# Fitting an antibody Fv to a DUF7878 domain

An arginine on a target loop, ringed by residues of the antibody's light chain, was the landmark of this site. The target was a DUF7878 domain-containing protein from a Chloroflexota bacterium.

Target: MISIDFRDARIDGRRPTERHEVLLRIVARLVVTDDGTELFAESEFPIVELAQHLWRWLRVGAVNNSGFTYKSMESEQEDLLWFARESDGWSIGSADRKIAAGVRLEEIRTASERFVDRVSVEIPGSLGVPVRDVIVGS

Starting Fv: VH: EVKLVESGGGLVKPGGSLKLSCAASGFTLENKYMSWVRQTADKRLEWVASILADDSTKYSGSVKGRFTISRDIARNILYLQMSSLRSEDTAMYYCARFIIRRNAFLYWGQGTLVTVSA VL: DVVVTQTPLSLPVSLGDQASISCRSSQSNVGFGYTLYIEWYLQKPGQSPKLLIYKNSNRFSGVPDRFSGSGSGTDFTLKISRVEAEDLGVYYCFQDGDESYTFGGGTKLEIK

Computed backbone of the complex, before any changes:
């Protein structure tokens, strides 16, 4: 089973006081695993911004079998995480690196839902920063 | 490639007004952390103002109430409206983009000179 | 009211010398669940400032390894192990503080 997880979440710099900072100053080691085997890890990853992008994709894109692309508002030229529909299932990647292939959309959707839930619950508890309105904002 | 080009500087008398522009290319100003930073003749750097993703604004104490930062997303231009100008506002004014993940002003324009003199 | 004090203001060197620039912040860089950083910029004559070191010690892309940043708490240092002609200019430390951005007063690195 594919899992999208994070470890060692922290505030990077001064405590965030506005939405833009909440999205970008909460970083962690992002980890993608398959049955516990680490396929990908990236340090200082903006996990709240990722959670916001995944939440939006889960509402519409995943339902419509559309791909996912996360570009940070600060680094619009790189795909920091993406999911792509291919002839033999779905692929997960970062920039030019394919992390996994032949994955079922249901696995990716479930991993994404769990990731968003973890960020929404654990970050306020561990760092004292409310994130829900930023993740689900409208 | 990211590029910032300031314009609108010049000579102005104390108490006067001036509006600076910064044309951005290679990225869109929407949802970006943009700032003005000035450099006086003694080479000191001073942050002036910032505008955030939600258009909220922050100002240094030295310019608060006199200067207004704003942007036109459609034209991709950042502005600094300066009023009640003083001799101590004489400086080279830089447009800069702050990158939160680097905690730094990563992209700078070439600057536009403002001289406030009787 | 964060104050960042940079020393020396002028640093005359011979090419090949080691150079050391100090930066002291009036605010400790460690607090409740967060870490404040010092950044270093170089402004060469006729240019805008350019980032050298971010988050105390990380060299920005393309910055030679003769530059190193260190420090914690209130005291930070930029070192240049072997000064080259292209390193001449004004160095600034910088802190993103509570309500404002603060630059040090600058250190002019120049030939003896």
């Amino acid at each position: 089973m594919i899992s999208i997880d994070f470890r060692d979440a922290r505030i990077d710099g001064r405590r965030p006081t506005e939405r833009h900072e909440v999205l970008l100053r909460i970083v962690a080691r992002l980890v993608v695993t398959d049955d516990g085997t680490e396929l990908f890890a990236e340090s200082e990853f903006p996990i709240v911004e990722l959670a916001q992008h995944l939440w939006r994709w889960l509402r519409v894109g995943a339902v419509n079998n559309s791909g996912f692309t996360y570009k940070s508002m600060e680094s619009e030229q790189e795909d920091l995480l993406w999911f792509a529909r291919e002839s033999d299932g779905w692929s997960i990647g970062s920039a030019d690196r394919k992390i996994a292939a032949g994955v079922r959309l249901e696995e990716i959707r479930t991993a994404s839902e769990r990731f968003v839930d973890r960020v929404s619950v654990e970050i306020p508890g561990s760092l004292g920063v409310p994130v829900r309105d930023v993740i689900v904002g409208s | 490639e990211v590029k910032l080009v300031e314009s609108g500087g010049g000579l102005v008398k104390p108490g006067g007004s001036l509006k600076l522009s910064c044309a951005a290319s290679g990225f869109t100003l929407e949802n970006k952390y943009m700032s003005w930073v000035r450099q006086t003749a003694d080479k000191r750097l001073e942050w002036v103002a910032s505008i955030l993703a939600d258009d909220s604004t922050k100002y240094s104490g030295s310019v608060k109430g006199r200067f207004t930062i704003s942007r036109d997303i459609a034209r991709n231009i950042l502005y600094l409206q300066m009023s009640s100008l003083r001799s101590e506002d004489t400086a080279m004014y830089y447009c800069a983009r702050f990158i939160i993940r680097r905690n730094a002003f990563l992209y700078w324009g070439q600057g536009t000179l403002v001289t406030v003199s009787a | 009211d964060v104050v960042v004090t940079q020393t020396p203001l002028s640093l005359p060197v011979s090419l090949g010398d080691q150079a050391s620039i100090s930066c002291r912040s009036s605010q400790s860089n460690v607090g409740f669940g967060y870490t404040l950083y010092i950044e270093w910029y170089l402004q060469k004559p006729g240019q805008s400032p350019k980032l050298l070191i971010y988050k105390n010690s990380n060299r920005f892309s393309g910055v030679p390894d003769r530059f190193s940043g260190s420090g914690s708490g209130t005291d930070f240092t930029l070192k240049i192990s072997r000064v080259e002609a292209e390193d001449l200019g004004v160095y600034y430390c910088f802190q993103d503080g509570d309500e404002s951005y603060t630059f040090g007063g600058g250190t002019k690195l120049e030939i003896k």

All structures and changes in binding were computed, and none was checked by experiment. Residues marked heavy or light belong to the binder, numbered sequentially along each chain; all others belong to the target. Each mutant was compared with the template, the best design up to that point.

## The rim and the R10–R15 loop

The first mutant combined heavy E30S, light V30S and light Y101D. Only light Y101 had touched the target, grazing the landmark arginine, R14. The predicted outcome was no real change in binding, and the template stayed. None of the new residues made steady contact, suggesting that these positions contributed little.

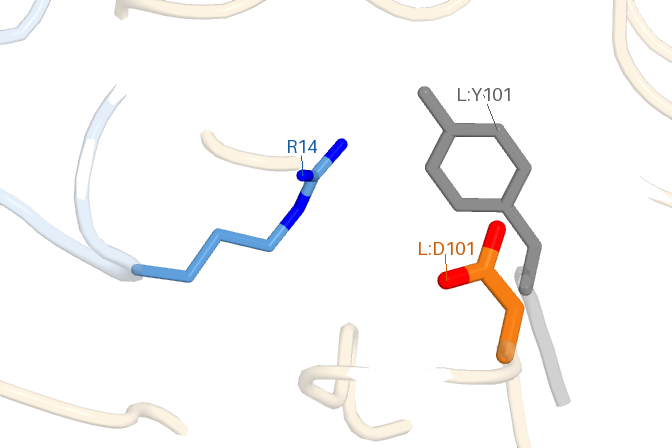
Light Y101D beside R14, with the old side chain gray, the new one orange and target residues blue. Throughout, dashed lines are the polar contacts of just the one model drawn; some don't hold up in repeat predictions, and the text doesn't count them.

Next came heavy Y33D, heavy L52K and light Y37D. Heavy Y33 had grazed H20 and heavy L52 had grazed E18, while light Y37 hydrogen-bonded to R10 and D12 and lay against D12 and G13. This mutant was predicted to attach less firmly and was dropped. Heavy D33 hydrogen-bonded to H20 and heavy K52 made only glancing contact, but light D37 merely brushed G13, and light T35 lost its backbone bond to G13. Replacing the ring with a negative charge near D12 may have loosened the loop, although no substitution was isolated.

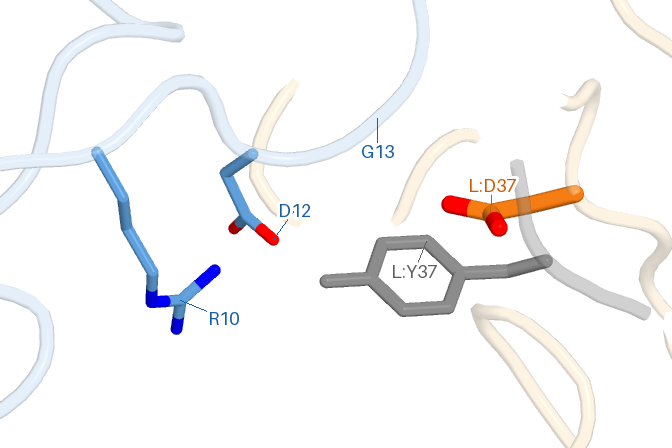
Light Y37D with R10, D12 and G13.

Heavy A53R enlarged an alanine resting on H20. The computed consequence for complex formation was a loss, so alanine stayed. Arginine still lay against H20, leaving the contacts uninformative; perhaps a long cation fitted poorly there.

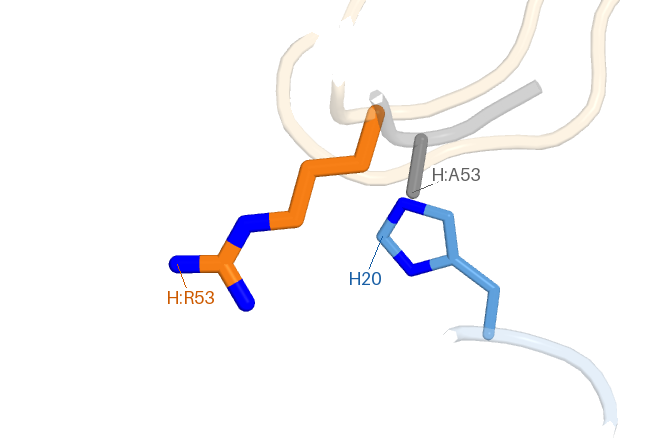
Heavy A53R against H20.

Light D96S removed an aspartate that formed salt bridges with R14 and R25. The modelled verdict was neutral for binding, and the template was kept. Serine hardly reached either arginine, but heavy Y33 now hydrogen-bonded to R14 and light Y101 packed against it, possibly compensating.

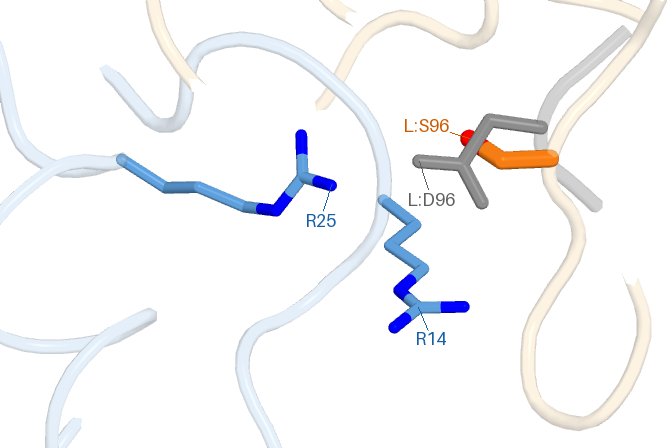
Light D96S with R14 and R25.

## The H20 helix and its flanking loops

Heavy D54Y was paired with light Y34Q. The aspartate had no steady partner, whereas light Y34 lay against I11, R14 and R15. In the model, the pair seemed to enhance affinity, and it became the template. Heavy Y54 reached R19, packing against it and forming a hydrogen bond. Light Q34 retained contact with R14 and bonded to the R15 backbone. Either the longer reach to the helix or the new backbone bond could have helped.

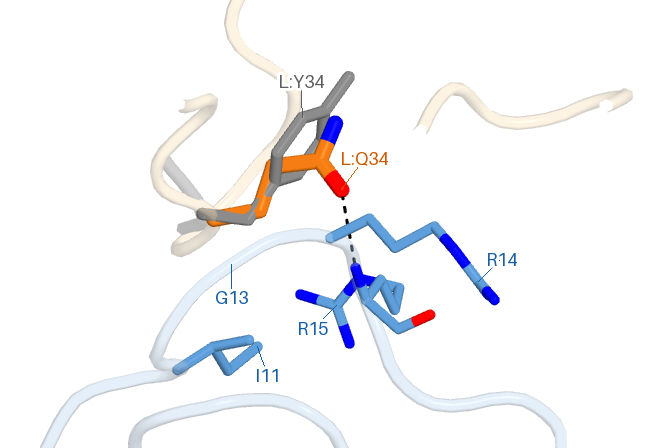
Light Y34Q with I11, G13, R14 and R15.

Heavy S56H, heavy I100N and light D96W followed. Heavy S56 had hydrogen-bonded to E18, heavy I100 had packed against L24, R25 and E74, and light D96 had paired with R14 and R25. The substitutions greatly reduced predicted affinity and were discarded. Heavy H56 lost E18, heavy N100 hydrogen-bonded to E74 but left L24 and R25, and light W96 simply leaned on R25. Heavy R101 also lost its backbone bond to E74. Since light D96S had been tolerated, missing salt bridges alone seemed insufficient; lost hydrophobic packing or the tryptophan's bulk were plausible causes.

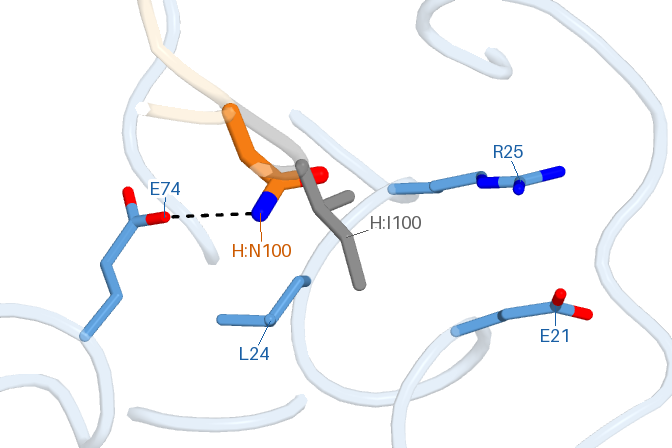
Heavy I100N with E21, L24, R25 and E74.

Another mutant carried heavy N31K, heavy Y33T and light G33Q. Heavy N31 had no steady contact, heavy Y33 now only skimmed R14, and light G33 skimmed I11 and R15. The predicted outcome was an improvement, and all three entered the template. Heavy K31 brushed M73, heavy T33 hydrogen-bonded to H20, and light Q33 packed against L127 and made a backbone bond with I11. Heavy K58 also traded an unfavorable position near R14 for a salt bridge with E18. The wider footprint and better charge pairing probably helped, but the credit could not be divided.

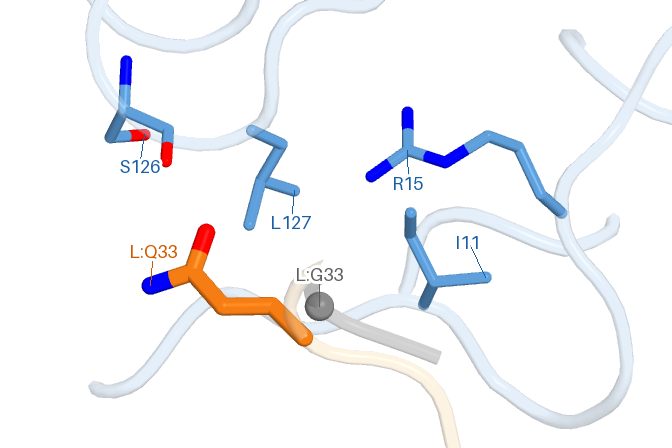
Light G33Q with I11, R15, S126 and L127.

## Side chains near E74, E18 and R15

Heavy R97S shortened an arginine that only brushed E74. The mutant was expected to attach about as firmly and was not adopted. Serine made no steady contact, so the arginine's charge apparently added little.

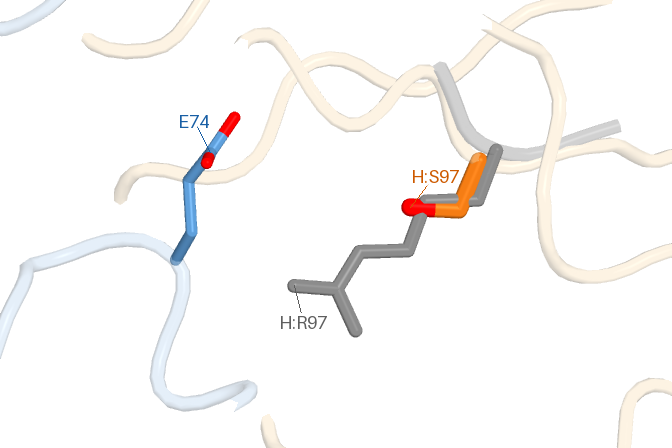
Heavy R97S near E74.

Heavy S56T added a methyl group to the serine bonded to E18. It made no appreciable difference to computed complex formation, and serine stayed. Threonine packed against E18 instead, perhaps an even exchange.

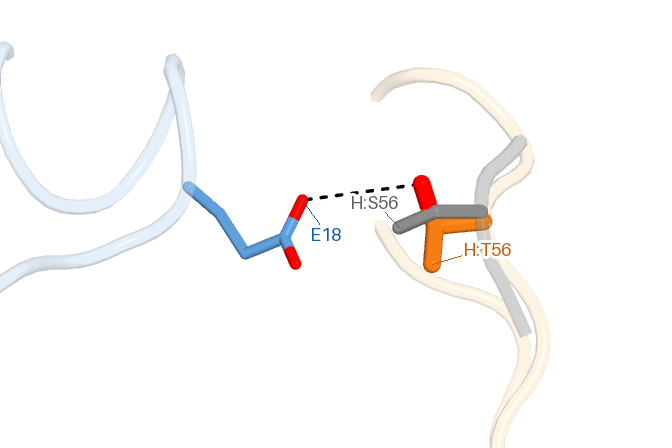
Heavy S56T beside E18.

Heavy R97K came with light F32W. The arginine had grazed E74, and the phenylalanine's backbone had bonded to R15. The predicted verdict was neutral, leaving the template unchanged. Lysine grazed E74 and S75, while tryptophan packed against R15 without the backbone bond, possibly trading one modest contact for another.

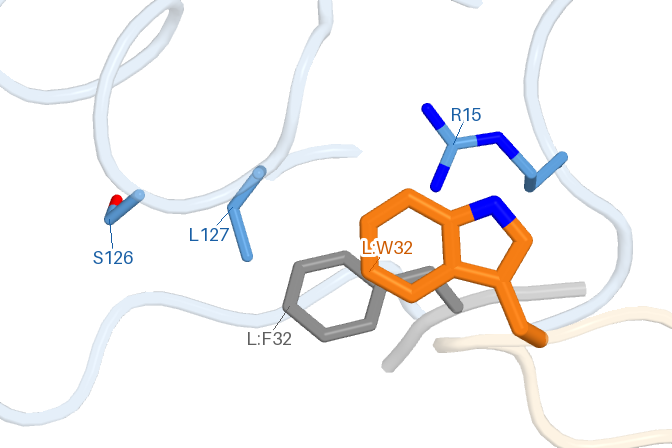
Light F32W with R15, S126 and L127.

## Light CDR1 and heavy CDR3

Light Q34I, T35M and Y37V made light CDR1 more hydrophobic. Light Q34 had bonded to the R15 backbone, light T35 to the G13 backbone, and light Y37 to R10 and D12. Together they seemed to diminish modelled affinity and were rejected. Light M35 kept its backbone bond and added one to I11, but light I34 and V37 could only pack. Across the interface, heavy T33 lost its bond to H20. This charged target loop probably favored polar partners, although the substitutions were not separated.

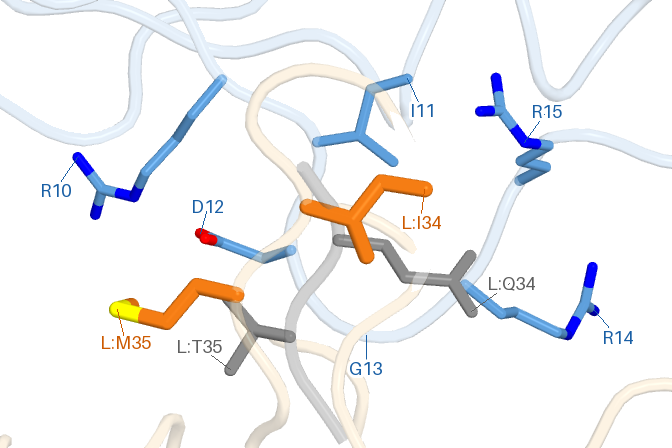
Light Q34I and T35M along the loop from R10 to R15.

Heavy R102Y replaced an arginine with no steady target contact. The substitution enhanced predicted affinity and joined the template. Tyrosine made no steady contact either, but heavy Y54 now reached L23 and light Q33 hydrogen-bonded to R15, while light K55 lost its salt bridge with E44. The effect was presumably indirect, perhaps through the shape or charge of heavy CDR3.

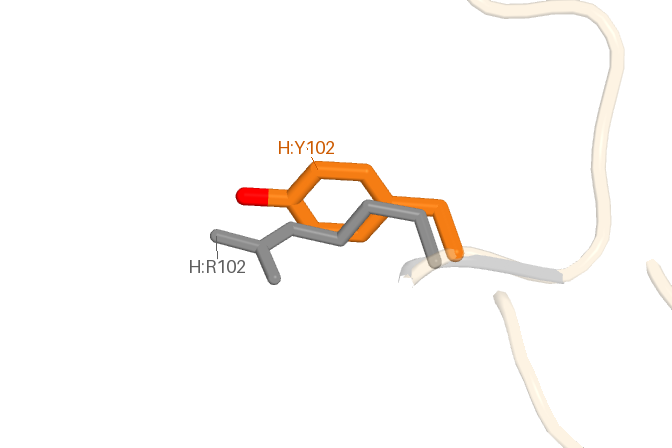
Heavy R102Y, with no target residue close enough to draw.

Heavy R101Y was combined with light Q34E. Heavy R101 had bonded to E74 through its own backbone, and light Q34 had packed against R14 and R15 and bonded to the R15 backbone. The computed outcome was essentially no change, and neither was retained. All these contacts survived, as might be expected of a backbone bond and a similarly shaped side chain. Glutamate gained no salt bridge.

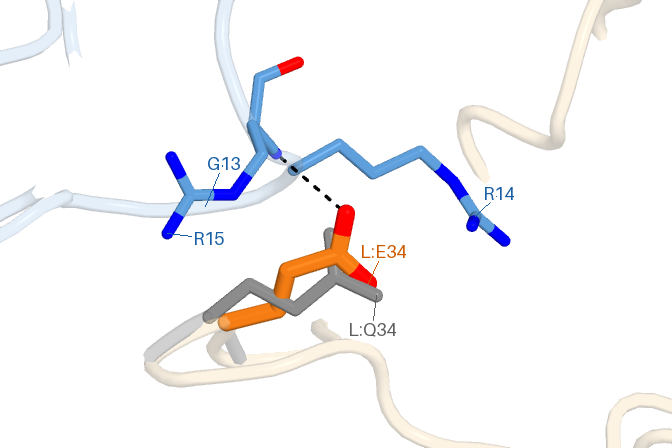
Light Q34E with G13, R14 and R15.

## Packing around R14 and H20

Light L36I and D98I altered a leucine lying against R14 and an aspartate barely reaching it. The mutant was predicted to attach with similar firmness and was set aside. Each isoleucine reproduced its predecessor's contact, suggesting little demand for an exact shape.

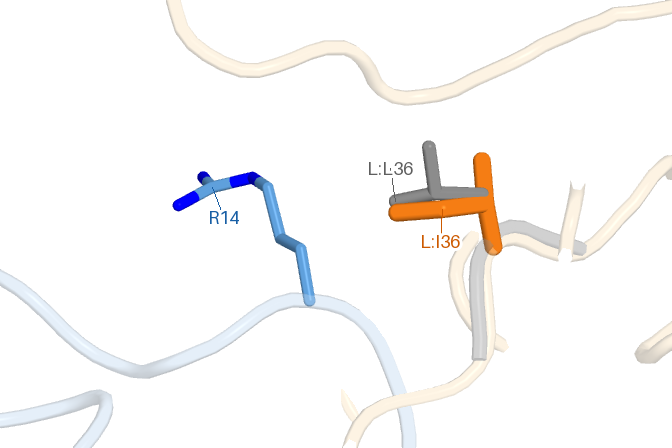
Light L36I against R14.

Heavy Y54W accompanied light D98W. The tyrosine had covered R19, H20, L23 and M73, while the aspartate grazed R14. Modelled complex formation showed little difference, so the template stood. Both tryptophans kept the same partners; tyrosine was apparently already large enough for its patch.

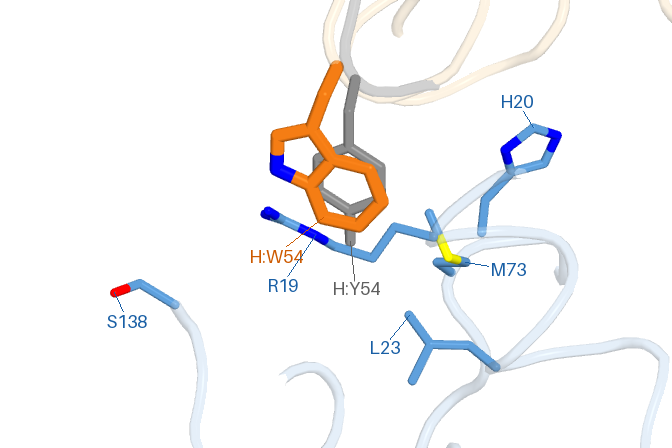
Heavy Y54W with R19, H20, L23, M73 and S138.

Heavy L52W was tried with light Q34E. The leucine had packed against E18 and H20, and the glutamine against R14 and R15. The predicted verdict was neutral, and neither was carried forward. Both replacements preserved their contacts, while the heavy K58–E18 salt bridge and light Q33–R15 hydrogen bond disappeared, suggesting that neither link was essential.

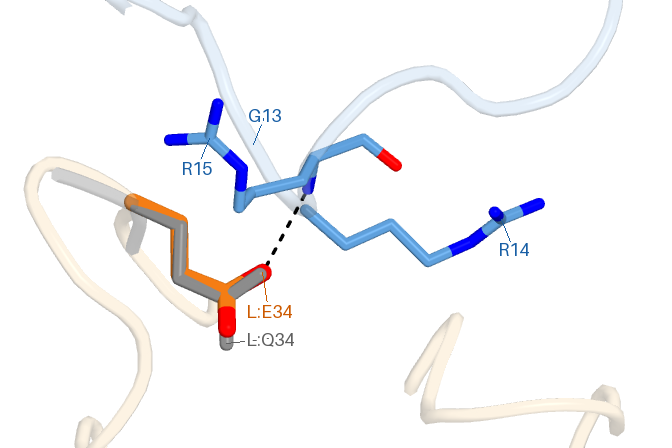
Light Q34E alongside G13, R14 and R15.

## The interface as a whole

The best design carried heavy N31K, Y33T, D54Y and R102Y with light G33Q and Y34Q. Its predicted binding was far better than that of the starting Fv, and its interface was modelled with confidence.

Best design: VH: EVKLVESGGGLVKPGGSLKLSCAASGFTLEKKTMSWVRQTADKRLEWVASILAYDSTKYSGSVKGRFTISRDIARNILYLQMSSLRSEDTAMYYCARFIIRYNAFLYWGQGTLVTVSA VL: DVVVTQTPLSLPVSLGDQASISCRSSQSNVGFQQTLYIEWYLQKPGQSPKLLIYKNSNRFSGVPDRFSGSGSGTDFTLKISRVEAEDLGVYYCFQDGDESYTFGGGTKLEIK

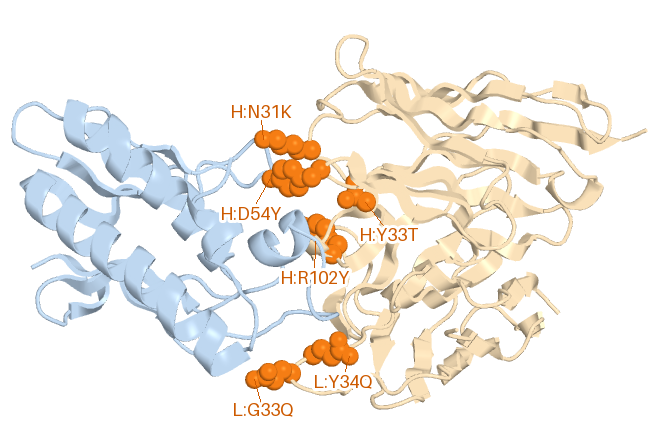
The final complex, with the target pale blue, the binder pale orange and side chains that differ from the start as orange spheres.

Along the R10–R15 loop, the predictions favored polar partners: glutamine at light 33, glutamine or glutamate at light 34, and tyrosine at light 37 facing D12. At the helix they favored an aromatic ring at heavy 54, small residues at heavy 33, 53 and 56, and hydrophobic isoleucine at heavy 100 against L24. Heavy CDR3 held E74 mainly through its backbone and did better with tyrosine than arginine at heavy 102. Heavy K32 paired with E76 and light K55 with D12, though neither was varied.

The clearest thing to avoid was arginine at heavy 53. Combinations that removed light Y37, or made heavy 100 polar while enlarging light 96 and heavy 56, were also disfavored. Extra bulk at heavy 52 and 54 or light 32 and 98 brought no predicted gain in the mutants tried.